# Editing a minibinder against a phosphotyrosine protein phosphatase I domain

The surface we are looking at joins a loop, neighbouring strands and the last helix of a phosphotyrosine protein phosphatase I domain-containing protein from Actinomycetes. A 79-residue minibinder covers it.

Target: MLDILYISGTNMGMSRMAEGLTRQASPDVAVLSAGVNVDPGARGVDEDARVACAELGARCDGDPVQLTPSLADKAKVIVVLGDVDISEHVAPELTVVRWDIPDPADHGLGGVDRYRTVRESLRDRIRMLLDELGIGFNS

Starting binder: PTVLERLLKGMAALVTDPKNKAEVDKLSDRVRNSIAAKDYDRATLALARIPKIIDAEGKTLDPETERDRRAVLVTLNNQ

Co-folded model of the target and the binder:
Amino acid sequence: MLDILYISGTNMGMSRMAEGLTRQASPDVAVLSAGVNVDPGARGVDEDARVACAELGARCDGDPVQLTPSLADKAKVIVVLGDVDISEHVAPELTVVRWDIPDPADHGLGGVDRYRTVRESLRDRIRMLLDELGIGFNS
Amino acid sequence: PTVLERLLKGMAALVTDPKNKAEVDKLSDRVRNSIAAKDYDRATLALARIPKIIDAEGKTLDPETERDRRAVLVTLNNQ
């Protein structure tokens, strides 16, 4: 019973940011995020990602969640961030889109500046997604 | 494309409320135009909205239309 499920590798960075930014843009949306390969002992989120979201008042917190078939089946739309293999958990006939969000770490940018760039790319894609789904902003 | 058109026709036939008919027609055109533009993500998202409108009218896809929907989604996901 989710409108949107964001998926990444570890659920400590981009997917957690996407969840928080989506919730900020549309507070009534049912949104979660998960990772395909969550370390069982992992806690929290990347601090620089959290700070980048907090600068805009978006909450980027919580512990990583392991993707399961049961979770994927609850989502009306699944958004995959990056080149991760979801085939063990996501049935092939589910509604899936893939976002290629540029990561400036690939060109040596780190820290909060890296995540500020990721944040702005995510915000652009989230606005487009909500518009395409007919989900209101600020509703 | 033939499976897609059969799917879109089958889903549109289930909707009776005039406001919903207009919305389904708009979404169907968006699916077609997005596929023609090779914007498969946009096609997938537009397609996902149509069953919700049908469900809101208390209707359910027949087994043949559901098979077509799943086949189209598998095809879009492989693009």

The binder's third helix lies across the target's nonpolar V77, V97, L129 and L133, with acidic E132 alongside. Its fourth helix meets the target loop from P92 to L94. Every structure and binding effect here is inferred by computation, not observed.

## R to K at position 70

Our first mutant changes R to K at position 70, in the binder's fourth helix, for a large predicted gain. Both side chains rest against the target's E93, and both are positive, which suits an acidic neighbour. The contacts don't reveal why lysine does so much better. This becomes the running best.

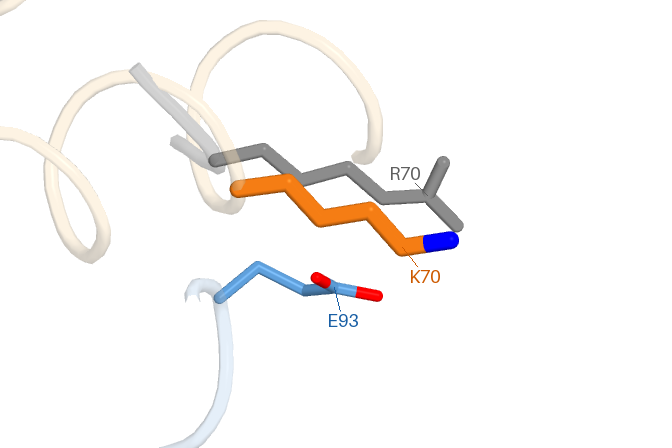
R to K at position 70 beside E93, with the old side chain gray, the new one orange and target residues blue. In every panel, a dashed line is a polar contact in that particular model; some don't hold up in repeat predictions, and the text doesn't count them.

## D to L at position 41

With D to L at position 41, in the third helix, predicted affinity decreases. Leucine touches the target's V97 as aspartate did, but the binder's T44 loses the target's T95. A greasier side chain may be a poor match beside the strand's polar backbone. We keep aspartate.

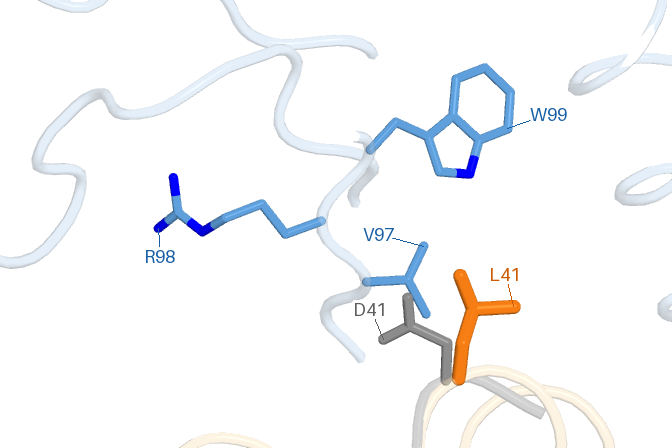
D to L at position 41, with target residues V97, R98 and W99.

## L to M at position 73

The modelled interface deteriorates with L to M at position 73. This fourth-helix residue still meets the target's E93. Elsewhere, binder A48 reaches T95 and binder R49 hydrogen-bonds to the E132 backbone, while binder L45 loses L133. Flexible methionine may seat the helices differently, and leucine stays.

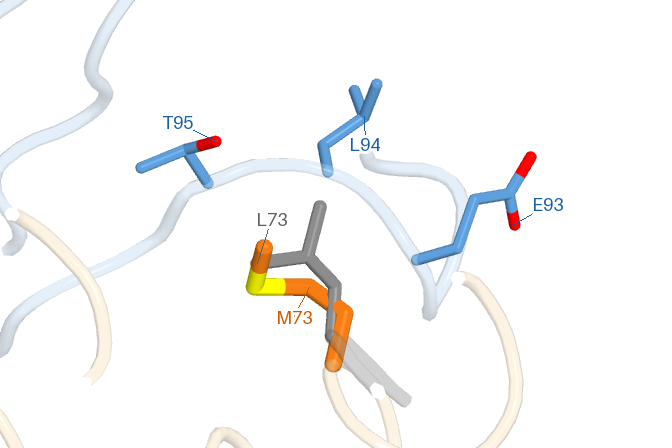
L to M at position 73, with target residues E93, L94 and T95.

## L to I at position 45

Changing L to I at position 45 gives a predicted loss. Isoleucine keeps leucine's partners on the target, V77, V97, L129, E132 and L133, and binder R49 adds a hydrogen bond to the E132 backbone. Shape may be the difference, since isoleucine branches closer to the backbone. The edit is dropped.

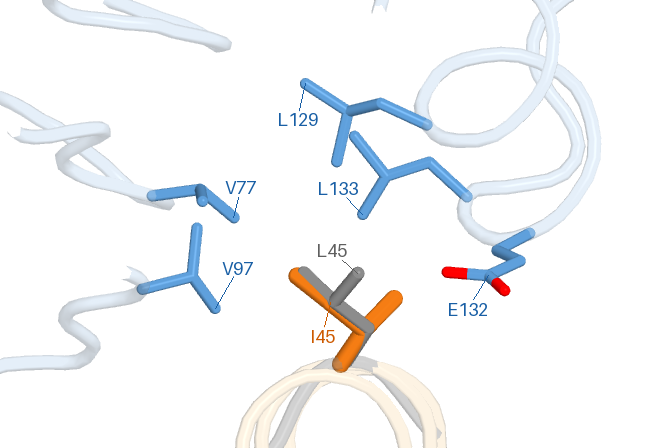
L to I at position 45, with target residues V77, V97, L129, E132 and L133.

## R to Y at position 49

Predicted affinity decreases sharply with R to Y at position 49. Arginine lies against the target's L133; tyrosine also reaches G134, and binder D41 gains a hydrogen bond to the R98 backbone. Removing a positive charge near the target's acidic D131 and E132 may outweigh these additions. Arginine remains.

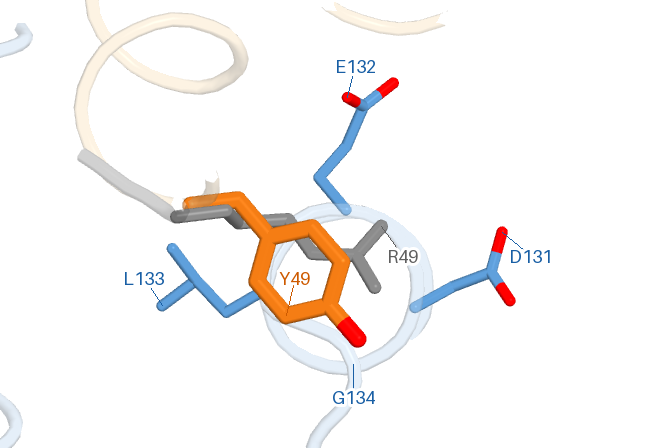
R to Y at position 49, with target residues D131, E132, L133 and G134.

## T to G at position 44

For T to G at position 44, the predicted loss is large. Threonine sits against the target's T95 and V97, whereas the mutant cannot be placed reliably on the target. Glycine removes that side chain and tends to loosen helices, and either effect could be responsible. We retain threonine.

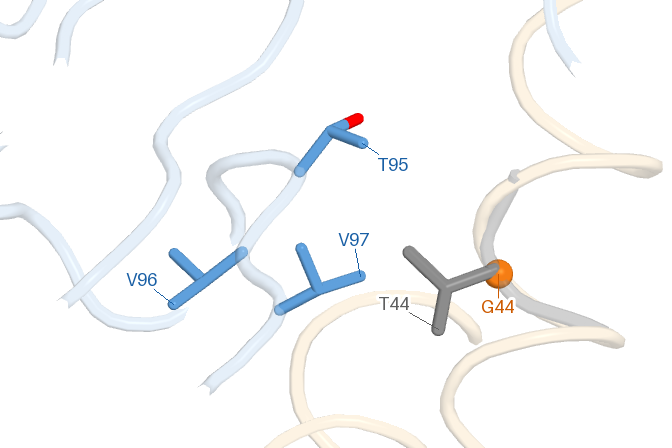
T to G at position 44, overlaid on the earlier design's pose, with target residues T95, V96 and V97.

## D to F at position 41

With D to F at position 41, the modelled interface deteriorates greatly. The ring extends beyond the target's V97 to M128, L129 and E132. Binder R30 forms a salt bridge with E132 and binder R42 leans against it, but T44 again loses T95. Despite the wider contact, the bulk may displace the helix. The running best is unchanged.

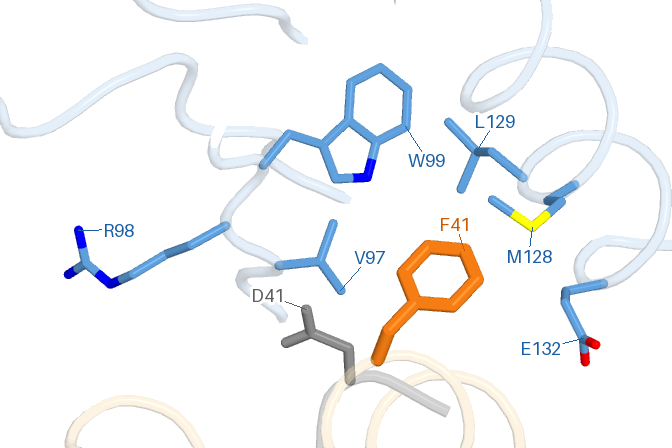
D to F at position 41, with target residues including V97, M128, L129 and E132.

## K to H at position 70

A large predicted loss follows K to H at position 70. Histidine still touches the target's E93, and binder R49 gains a hydrogen bond to the E132 backbone. Shorter and mostly uncharged, histidine probably complements the glutamate less well, so lysine stays.

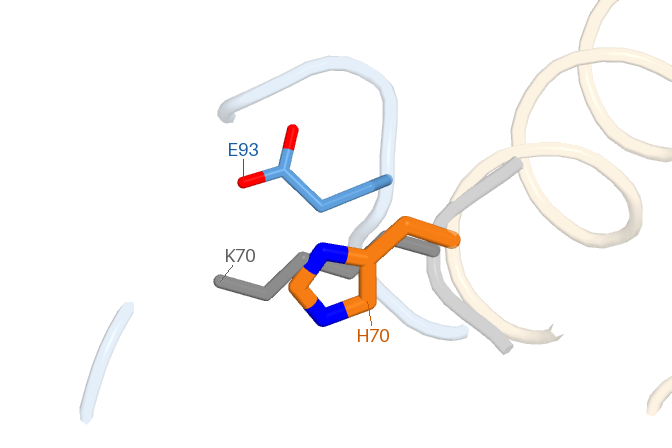
K to H at position 70, beside the target's E93.

## L to W at position 45

When we change L to W at position 45, predicted affinity decreases steeply. Leucine nestles among the target's V77, V97, L129 and L133, but with tryptophan no dependable binding arrangement emerges. The double ring is probably too big for this patch, and we set it aside.

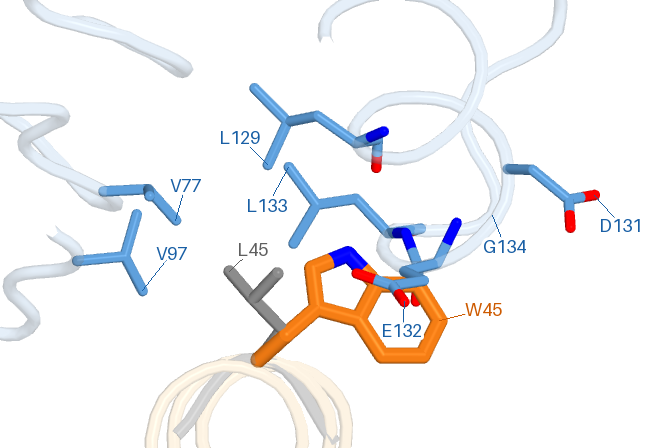
L to W at position 45, overlaid on the earlier design's pose, with target residues including V77, V97, L129 and L133.

## D to N at position 41

The modelled interface improves with D to N at position 41. Asparagine keeps the contact with the target's V97 and adds a hydrogen bond to the R98 backbone, although binder L45 loses L133. Unlike leucine or phenylalanine, a small neutral amide can pair with backbone groups, which plausibly explains the gain. The running best now carries N41 and K70.

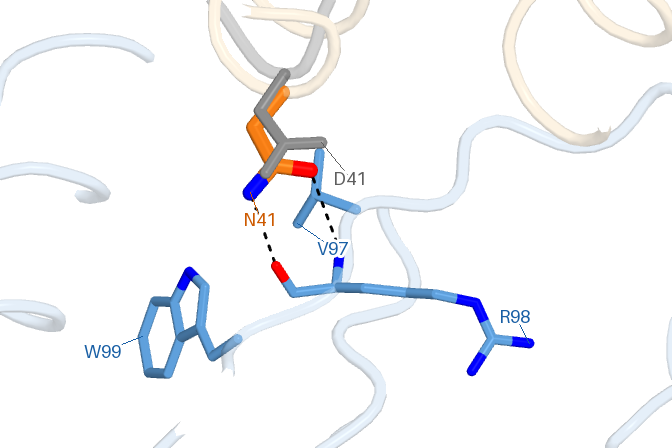
D to N at position 41, with target residues V97, R98 and W99.

## N to K at position 77

Our next mutant, N to K at position 77, brings a large predicted loss. In the running best, this fourth-helix asparagine hydrogen-bonds to the target backbone at P92 and L94 and touches V96. Lysine keeps P92 and V96 but misses L94. Binder A48 replaces T44 against T95, and binder V74 loses E93. The longer side chain seems to unsettle the fit, so we keep asparagine.

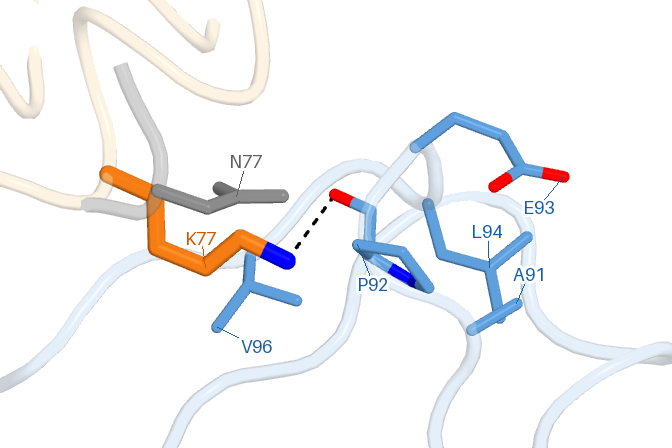
N to K at position 77, with target residues A91, P92, E93, L94 and V96.

## K to F at position 70

Predicted affinity decreases greatly with K to F at position 70. The target's E93 remains the partner, but now faces an uncharged ring. As with histidine, this suggests a preference for a flexible, positive side chain. Lysine is retained.

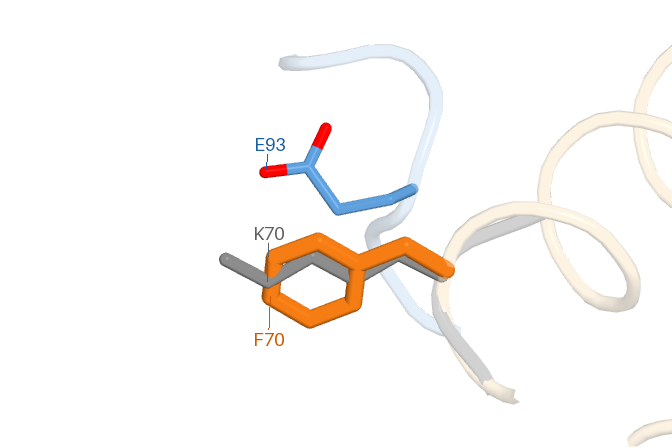
K to F at position 70, beside the target's E93.

## N to I at position 77

With N to I at position 77, the modelled interface deteriorates severely. Isoleucine still touches the target's V96, but its side chain cannot replace the hydrogen bonds to P92 and L94. Taken with lysine, this suggests that the loop needs a short polar partner. Asparagine stays.

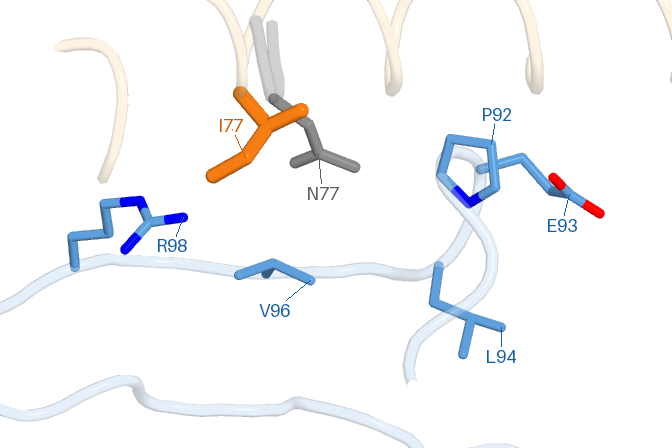
N to I at position 77, with target residues P92, E93, L94, V96 and R98.

## L to N at position 45

The edit L to N at position 45 produces a large predicted loss. Leucine contacts the target's V77, V97, L129 and E132, while the mutant's placement is uncertain. Asparagine is similar in size, so the likely cost is a polar group in a mostly nonpolar patch. We discard it.

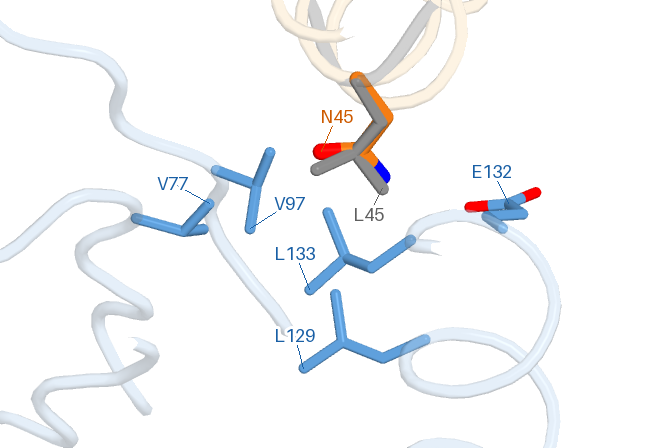
L to N at position 45, overlaid on the earlier design's pose, with target residues V77, V97, L129, E132 and L133.

## L to M at position 45

For L to M at position 45, predicted affinity decreases. Methionine keeps all of leucine's target partners and regains L133, so the contacts alone don't explain the result. Like isoleucine, it has suitable chemistry but perhaps a less suitable shape. Leucine remains.

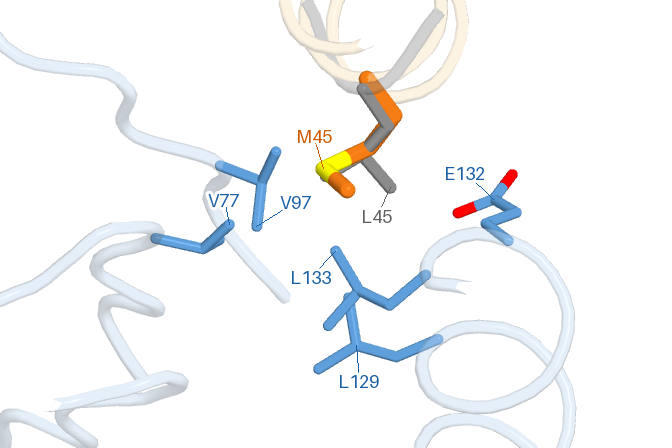
L to M at position 45, with target residues V77, V97, L129, E132 and L133.

## K to R at position 52

Changing K to R at position 52, in the third helix, yields a predicted gain. Lysine has no persistent target contact in the running best. Arginine forms a salt bridge with the target's D3 and rests against I135, though it also approaches the positive K76. Binder T44, L45 and N77 lose T95, V77 and V96, respectively. Arginine's longer reach appears to outweigh these costs, and the edit is carried forward.

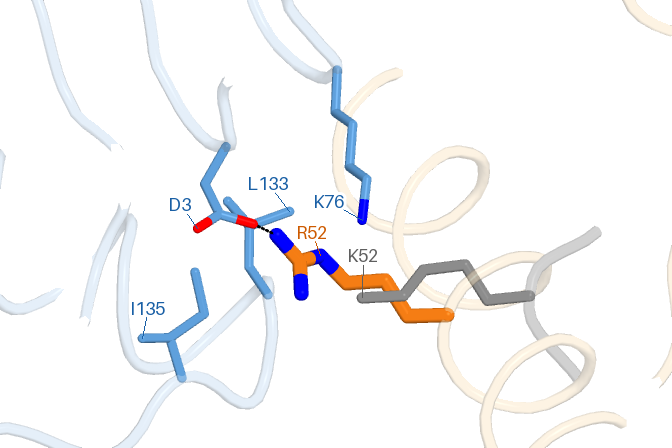
K to R at position 52, with target residues D3, K76, L133 and I135.

## The design and its target

The best design overall combines D to N at position 41, K to R at position 52 and R to K at position 70. Its interface is confidently modelled, with a large predicted gain over the start.

Final binder: PTVLERLLKGMAALVTDPKNKAEVDKLSDRVRNSIAAKDYNRATLALARIPRIIDAEGKTLDPETERDRKAVLVTLNNQ

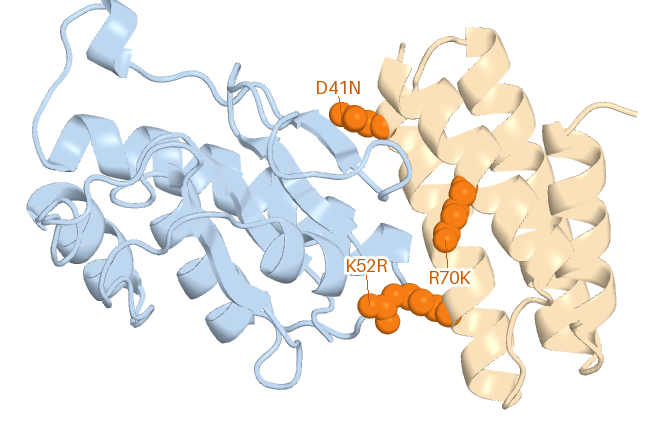
The final complex, with the target pale blue, the binder pale orange and side chains that differ from the start as orange spheres.

So what does this target want? On the binder's third helix, the predictions favor leucine at 45 against the target's V97 and L129, with threonine at 44 beside it. They favor a small neutral amide at 41 for the R98 backbone, arginine at 49 by L133, and arginine at 52 to reach D3. On the fourth helix, they favor lysine at 70 and leucine at 73 against E93, and asparagine at 77 for the backbone of P92 and L94.

They argue against glycine at 44, rings at 41, 45, 49 or 70, nonpolar replacements at 41 or 77, a long charged side chain at 77 and a polar one at 45. Even conservative swaps at 45 and 73 give predicted losses, and extra contacts do not guarantee a better modelled interface.